Interviewer: The target is a resolvase/invertase-type recombinase catalytic domain-containing protein from Eubacteriales.

Target sequence: MVVSGRINRVGFYARMNYTRRNYSQYLPIAEELLNKRFGEKNWDMKVFYEIASGVNPGREQFIRLKAEIESGKIDTVATIKATTIARDWQQFVGFMELCEKHSVPVICVDDSEDAQGQYDVIRQFRQEYFGEGGRA

Starting nanobody, numbered sequentially: QVQLVESGGGLVQSGDSLRLSCTASGRDIVDLIMGWYRQAPGKRRELVADIRPSGRANYADSVKGRFTISRDNTKDTVYLQMNSLKPEDTAVYYCNARDGFDDEGYWGKGTQVTVSS

Co-folded model of the target and the binder:
């Protein structure tokens, strides 16, 4: 028994540019990863799905996810890949900074472009060119 | 703003089958946990089955092997196939839609299922 009564609250964010519903194929994969990471009965998942452009800052479910992170309702973010979060550099960095501030790890189902790894590279680059605490 | 409408309830005999339907309006169900609960007279409302956006289903022990939950996201409808009905299955059956975590979500008005011996 790792933790009695405590459940990791996972926000799964999925975004598609079109009405095709391919994101559902990732949900069983995400569930398996969460089972391995937290244990089968130690997490629950809320899905934030939308059809929107990755450069649109007004994405309804993206805004909702950020608000729930800010209010402490999300312990972990899961998503498909880094570009699912945003195809806009400032939006991506802003999201990863929000997650970091709240100690919310971000995991990707498709590990071809790891969001945390990309964020770490961005932070190091900003420090090298713009000084400590670099901001975009 | 989600409305849930159940249908398919009725009076049947022990051993019969029934299929309940629940259709959502105001929002699609693609990212919602959909579920069926029941409340017998004098008892608390209890989970019968739920189904995750992934398609993963969970059942109360008392209905495993007899009931099957399924969803059709294109019709915003969730179904409960109830086979081998017993008098103990008599209850008002409620449809539920929720986001997850401790969210109570939205409830339908319920449909009566009565199983006579």
């Amino acid at each position: 028994m790792v933790v009695s009564g405590r459940i990791n609250r996972v926000g799964f964010y999925a975004r598609m540019n079109y009405t095709r519903r391919n994101y559902s194929q990732y949900l069983p994969i995400a569930e398996e990863l969460l089972n391995k990471r937290f244990g089968e009965k130690n997490w629950d998942m809320k899905v934030f799905y939308e059809i929107a452009s990755g450069v649109n800052p007004g994405r309804e479910q993206f805004i909702r996810l950020k608000a729930e992170i800010e209010s402490g309702k999300i312990d972990t973010v899961a998503t498909i890949k880094a570009t699912t979060i945003a195809r806009d550099w400032q939006q991506f960095v802003g999201f990863m900074e929000l997650c970091e501030k709240h100690s919310v790890p971000v995991i990707c189902v498709d590990d071809s472009e790891d969001a945390q790894g990309q964020y770490d590279v961005i932070r190091q680059f900003r420090q090298e060119y713009f000084g400590e605490g670099g901001r975009a | 703003q989600v409305q849930l409408v159940e249908s398919g309830g009725g009076l049947v005999q022990s051993g019969d089958s029934l299929r309940l339907s629940c259709t959502a309006s105001g929002r699609d169900i693609v990212d919602l946990i959909m579920g069926w609960y029941r409340q017998a007279p004098g008892k608390r409302r209890e989970l019968v089955a739920d189904i995750r956006p992934s398609g993963r289903a969970n059942y109360a022990d008392s209905v495993k092997g007899r009931f099957t939950i399924s969803r059709d996201n294109t019709k915003d409808t969730v179904y409960l196939q109830m086979n081998s009905l017993k008098p103990e299955d008599t209850a008002v059956y409620y449809c539920n839609a929720r986001d997850g975590f401790d969210d109570e979500g939205y409830w339908g008005k319920g449909t009566q299922v009565t199983v006579s011996s």

Designer: Every structure and binding outcome here is predicted, not measured.

Interviewer: How does the binder change R56I affect the favourability of binding?

Designer: It is predicted to fall sharply. R56, in CDR2, only grazes the target's E31, yet with isoleucine there is no reliable pose. Losing a positive charge near that glutamate may matter more than the slight contact suggests.

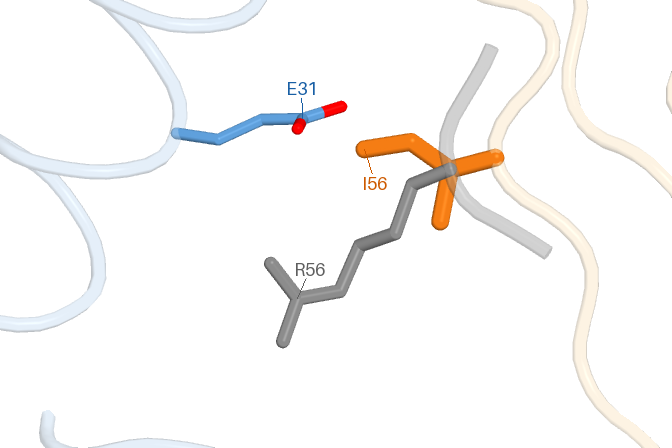
R56I beside the target's E31, with the old side chain gray, the new one orange and target residues blue. In every panel, a dashed line is a polar contact in that particular model; the discussion ignores those that don't recur across predictions.

Interviewer: What's the binding outcome of F101E?

Designer: A large predicted reduction. F101, in CDR3, rests against the target's R9, V10, D44, M45, K46 and I74. The glutamate candidate finds no convincing placement, probably because a charged side chain cannot replace the ring's broad nonpolar surface.

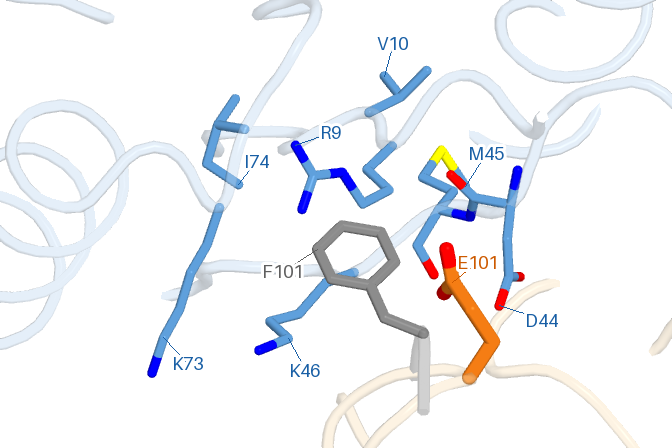
F101E laid onto the earlier pose, near target R9, V10, D44, M45, K46 and I74.

Interviewer: Were the binder to carry G100A, how would it fare?

Designer: Likely better, so it becomes the baseline. The CDR3 glycine only brushes the target's D44 and K46, while alanine sits against both and M45. Its methyl group may fill a small gap and steady the loop. The binder's R56 also settles against target E31, D99 switches its salt bridge from target R64 to K46, and F101 loses contact with V10 and D44.

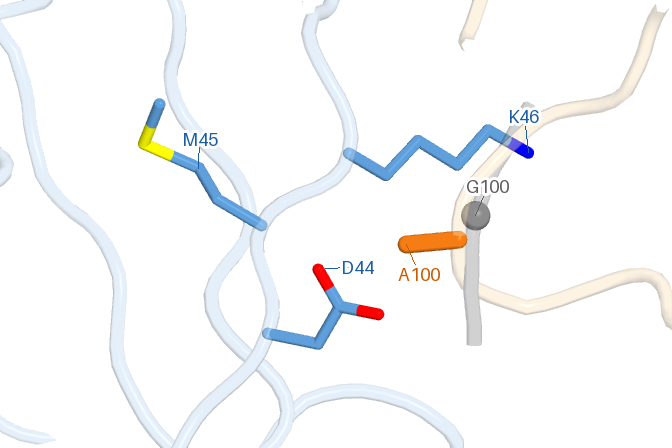
G100A with target D44, M45 and K46.

Interviewer: Does S54D outperform that baseline?

Designer: No, it is predicted to do far worse. S54, in CDR2, touches the target's L27 and hydrogen bonds to E31. Aspartate yields no dependable pose, plausibly because it brings a negative charge up to that glutamate.

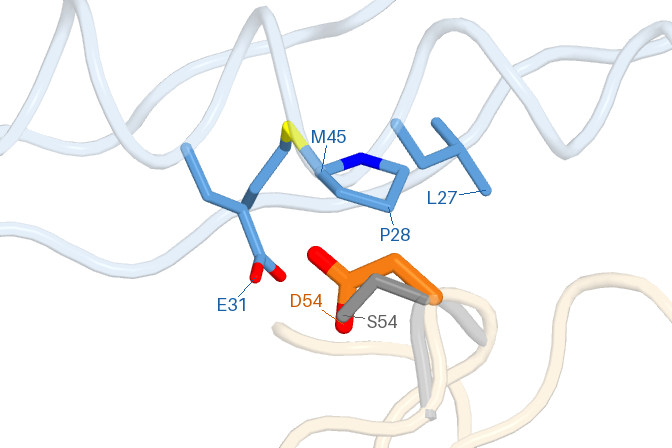
S54D laid onto the earlier pose, near target L27, P28, E31 and M45.

Interviewer: What does A100Q do to the favourability of binding?

Designer: It drops steeply in the prediction, with no settled pose. Alanine lies close against the target's D44, M45 and K46 strand, where glutamine may be too long or too polar.

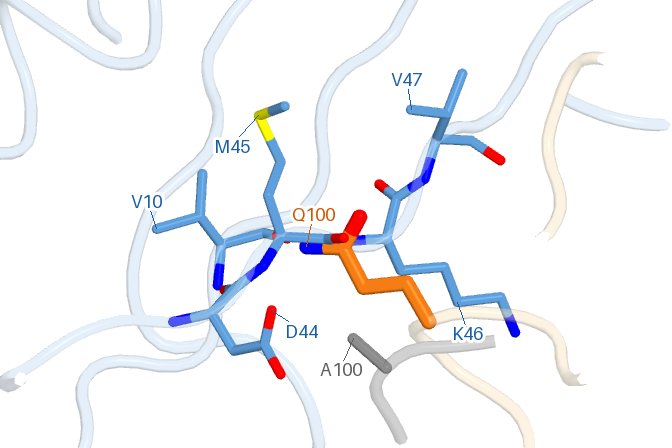
A100Q laid onto the earlier pose, near target V10, D44, M45, K46 and V47.

Interviewer: What's the outcome of S54I+D99W?

Designer: A large predicted loss, without a reliable pose. Isoleucine removes the hydroxyl that bonds to target E31, and tryptophan removes the CDR3 charge that pairs with target K46. Either or both could be responsible.

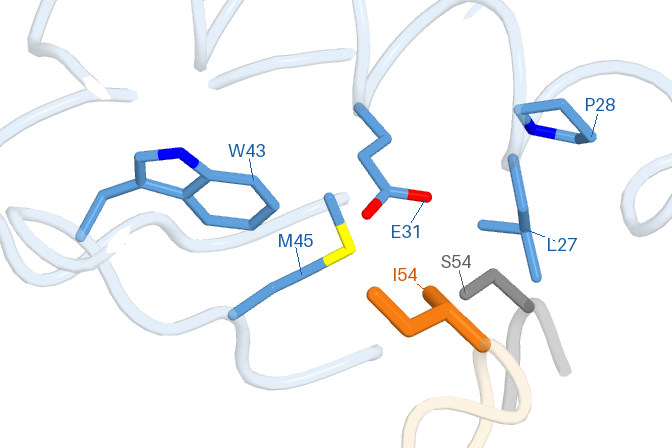
S54I with target L27, P28, E31, W43 and M45.

Interviewer: How would a binder carrying F101Y fare?

Designer: Likely worse than the baseline. Phenylalanine contacts the target's R9, K46 and I74. With tyrosine the binder adopts a different pose, the ring meeting target R6, R9 and D75 and hydrogen bonding to D75. That new bond apparently does not make up for the original fit.

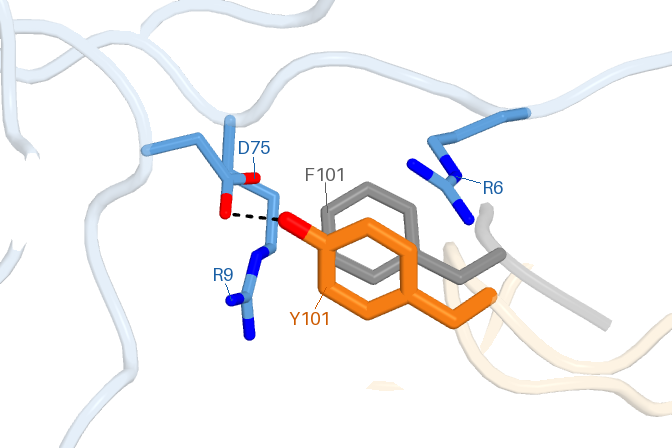
F101Y with target R6, R9 and D75, the old binder laid onto the new pose.

Interviewer: Does S54L+D99E beat the baseline?

Designer: No, it is expected to fall far short, and it has no trustworthy pose. Leucine cannot keep serine's hydrogen bond to target E31, while glutamate lengthens the acid that pairs with target K46. This candidate alone cannot separate the two.

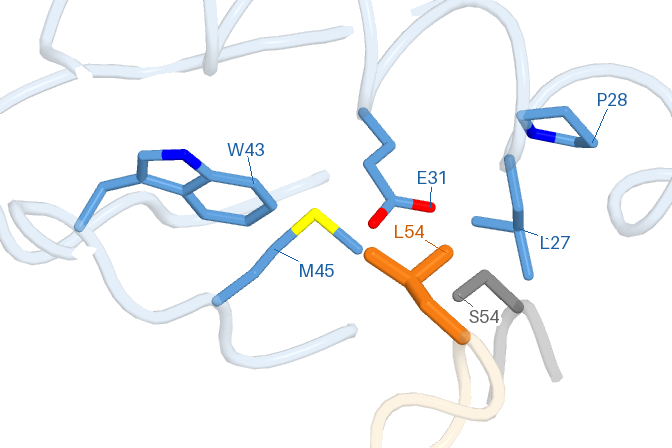
S54L with target L27, P28, E31, W43 and M45.

Interviewer: How is binding affected by D28A+D99E?

Designer: It is predicted to become more favourable, and both changes enter the baseline. Position 28, in CDR1, has no lasting target contact before or after. E99 still touches target K46 but forms its salt bridge with R64, perhaps through its longer reach, and the binder's F101 regains target D44 and M45. Neither change can take sole credit, though tolerance of E99 here points to S54L as the previous candidate's problem.

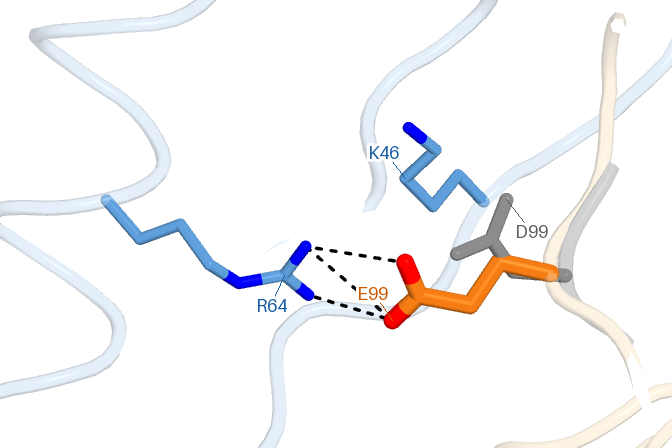
D99E with target K46 and R64.

Interviewer: What's the binding outcome of A100S?

Designer: A large predicted reduction, with no clear pose. Serine is barely bigger than alanine, so size alone is an unlikely explanation. Taken with glycine and glutamine, this suggests the spot against target D44, M45 and K46 prefers a small nonpolar group.

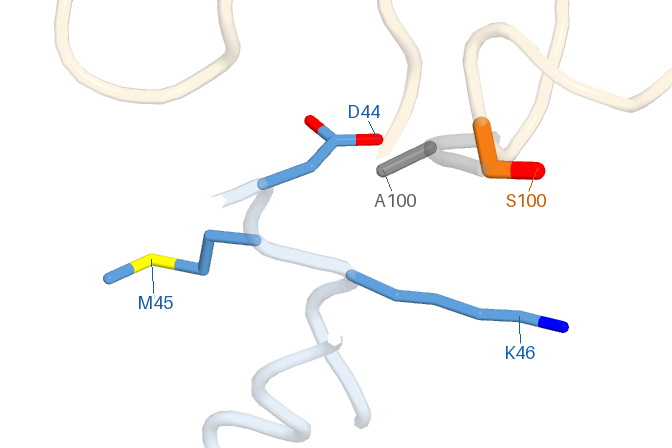
A100S with target D44, M45 and K46.

Interviewer: Were the binder to carry I33M, how would it compare?

Designer: Likely far worse. I33, in CDR1, only skims target D44, and methionine makes no consistent target contact. The binder's E99 gains a salt bridge with target K46, and F101 loses M45. These small shifts do not explain so large a drop.

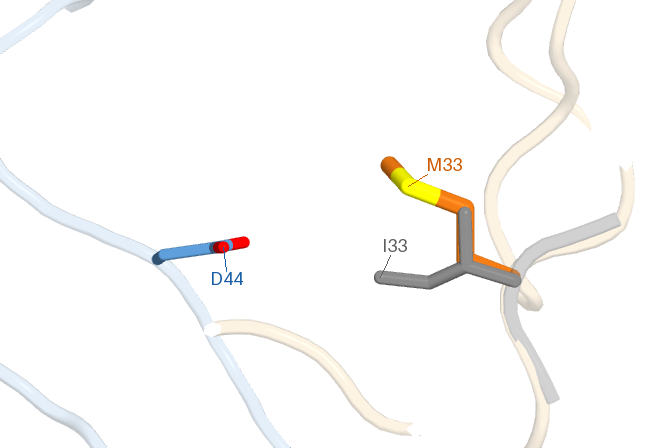
I33M with target D44.

Interviewer: Does P53V outperform the baseline?

Designer: No, it underperforms badly in the prediction. The CDR2 proline rests on target V47, and valine touches both V47 and L27. The binder's S54 trades contact with L27 for contact with E31, while F101 loses target M45 and gains a backbone hydrogen bond to D44. Proline's rigidity may hold the loop in a shape worth more than the new contacts.

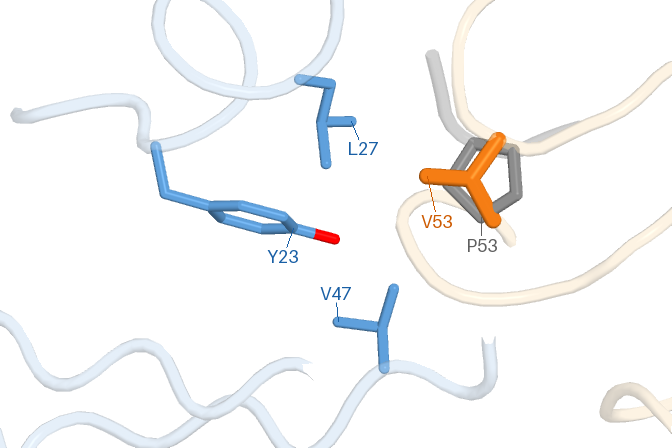
P53V with target Y23, L27 and V47.

Interviewer: How does R52H+F101Y affect the favourability of binding?

Designer: The prediction has it falling sharply, with no credible pose. R52, in CDR2, forms a salt bridge with target D44, which a shorter, mostly neutral histidine is unlikely to keep. Tyrosine alters the ring lying across target R9 and its neighbours, and it was already unfavourable alone, so histidine's share is unclear.

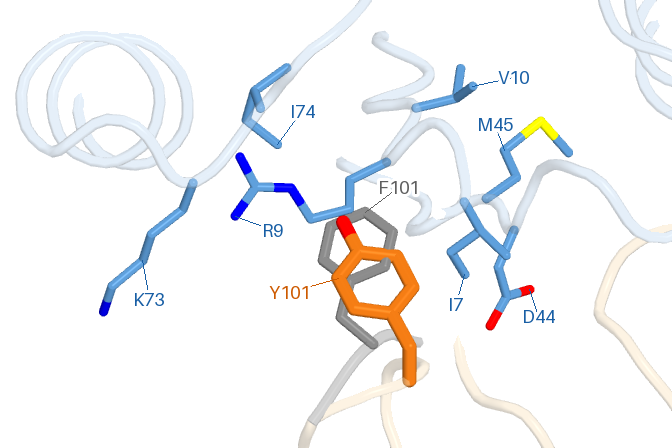
F101Y with target I7, R9, V10, D44, M45, K73 and I74.

Interviewer: What's the outcome of D103E?

Designer: No meaningful shift is predicted, and the baseline keeps D103. Neither acid at this CDR3 position holds a contact with the target, which may be why the extra length matters so little.

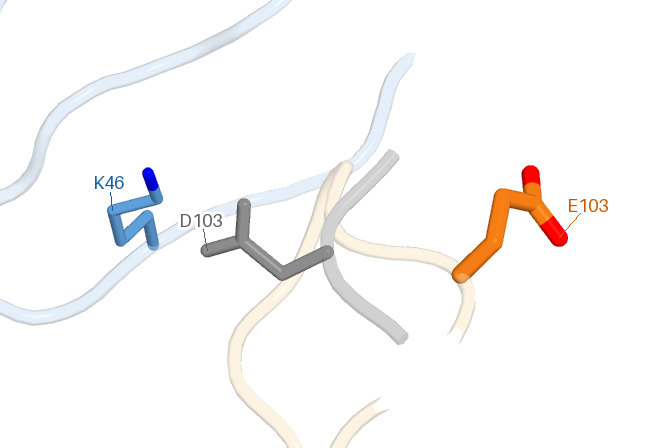
D103E with target K46.

Interviewer: How would the binder fare with S54K?

Designer: Likely far worse, with no dependable pose. Lysine could in principle pair with target E31, but it replaces serine's compact fit beside L27. Acidic, nonpolar and basic replacements have all done poorly, which suggests there is room only for a small hydrogen-bonding side chain.

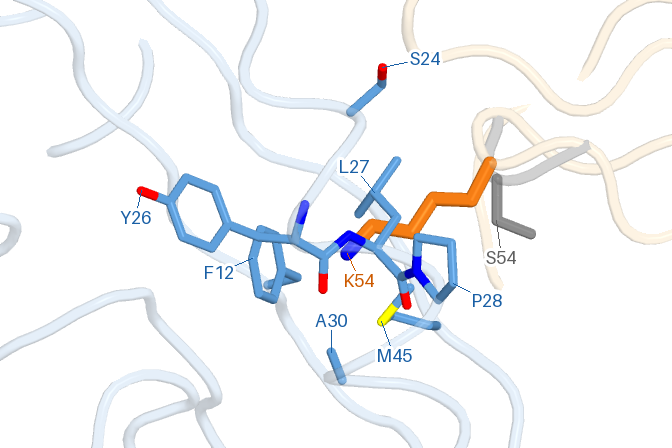
S54K laid onto the earlier pose, near target S24, L27, P28 and M45.

Interviewer: Does E99R improve on the baseline?

Designer: No, it is predicted to bind less well. Arginine touches target K46, F48 and R64, but the salt bridge with R64 gives way to two positive charges close together, which probably repel. The binder's A100 and F101 both lose contact with target M45.

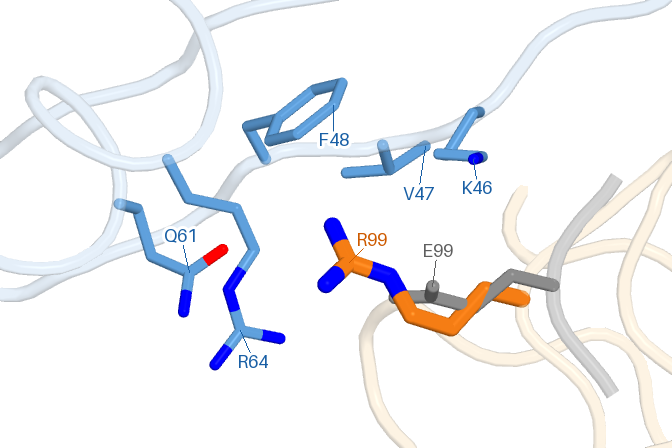
E99R with target K46, V47, F48, Q61 and R64.

Interviewer: What does D31T do to the favourability of binding?

Designer: It is predicted to rise, and this candidate becomes the baseline. The CDR1 aspartate touches target V47, while threonine reaches both V47 and Y49. An uncharged side chain with a methyl group plausibly suits that largely nonpolar patch.

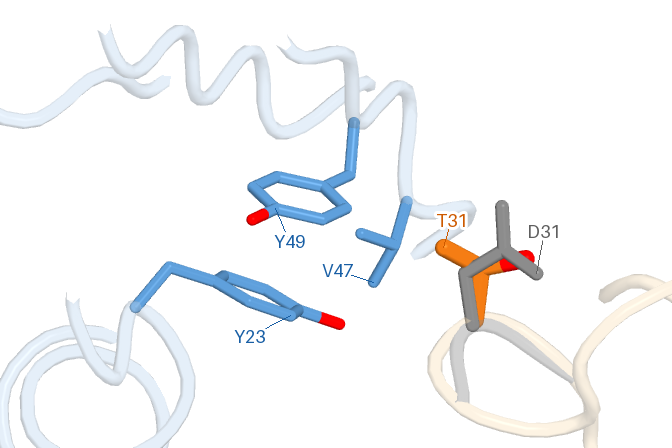
D31T with target Y23, V47 and Y49.

Interviewer: Which design comes out best overall?

Designer: The one carrying D28A+D31T+E99 in place of D99, together with G100A. It has a confidently modelled interface and is predicted to bind far better than the start.

Final sequence: QVQLVESGGGLVQSGDSLRLSCTASGRAIVTLIMGWYRQAPGKRRELVADIRPSGRANYADSVKGRFTISRDNTKDTVYLQMNSLKPEDTAVYYCNAREAFDDEGYWGKGTQVTVSS

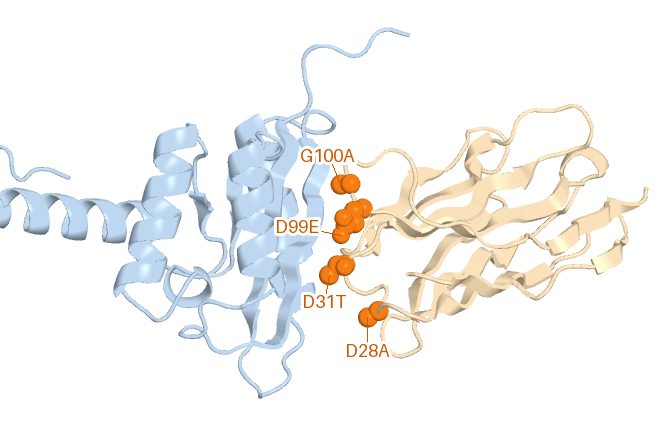
The final complex, with the target pale blue, the binder pale orange and the side chains that differ from the start as orange spheres.

Interviewer: What does this target want from a binder?

Designer: The predictions favour close contact along the target's strand from D44 to Y49. The binder supplies a small nonpolar A100 against D44, M45 and K46, and the F101 ring across those residues and R9. P53 rests on target V47, and an uncharged T31 covers V47 and Y49. On the target's helices, the binder's V30 meets Y23 with a backbone hydrogen bond, and a small S54 fits beside L27 while bonding to E31.

Complementary charges surround these contacts: binder R52 with target D44, R56 with E31, E99 with R64, and D102 with K46. The binder's R27 stays near the like-charged target R64, but no candidate tests it.

The predictions argue against larger side chains at binder position 54, polar ones at 100, a positive charge at 99, and replacing I33, P53, R56 or F101 in the ways tried. An added contact is no guarantee of better predicted binding when it disturbs the existing fit.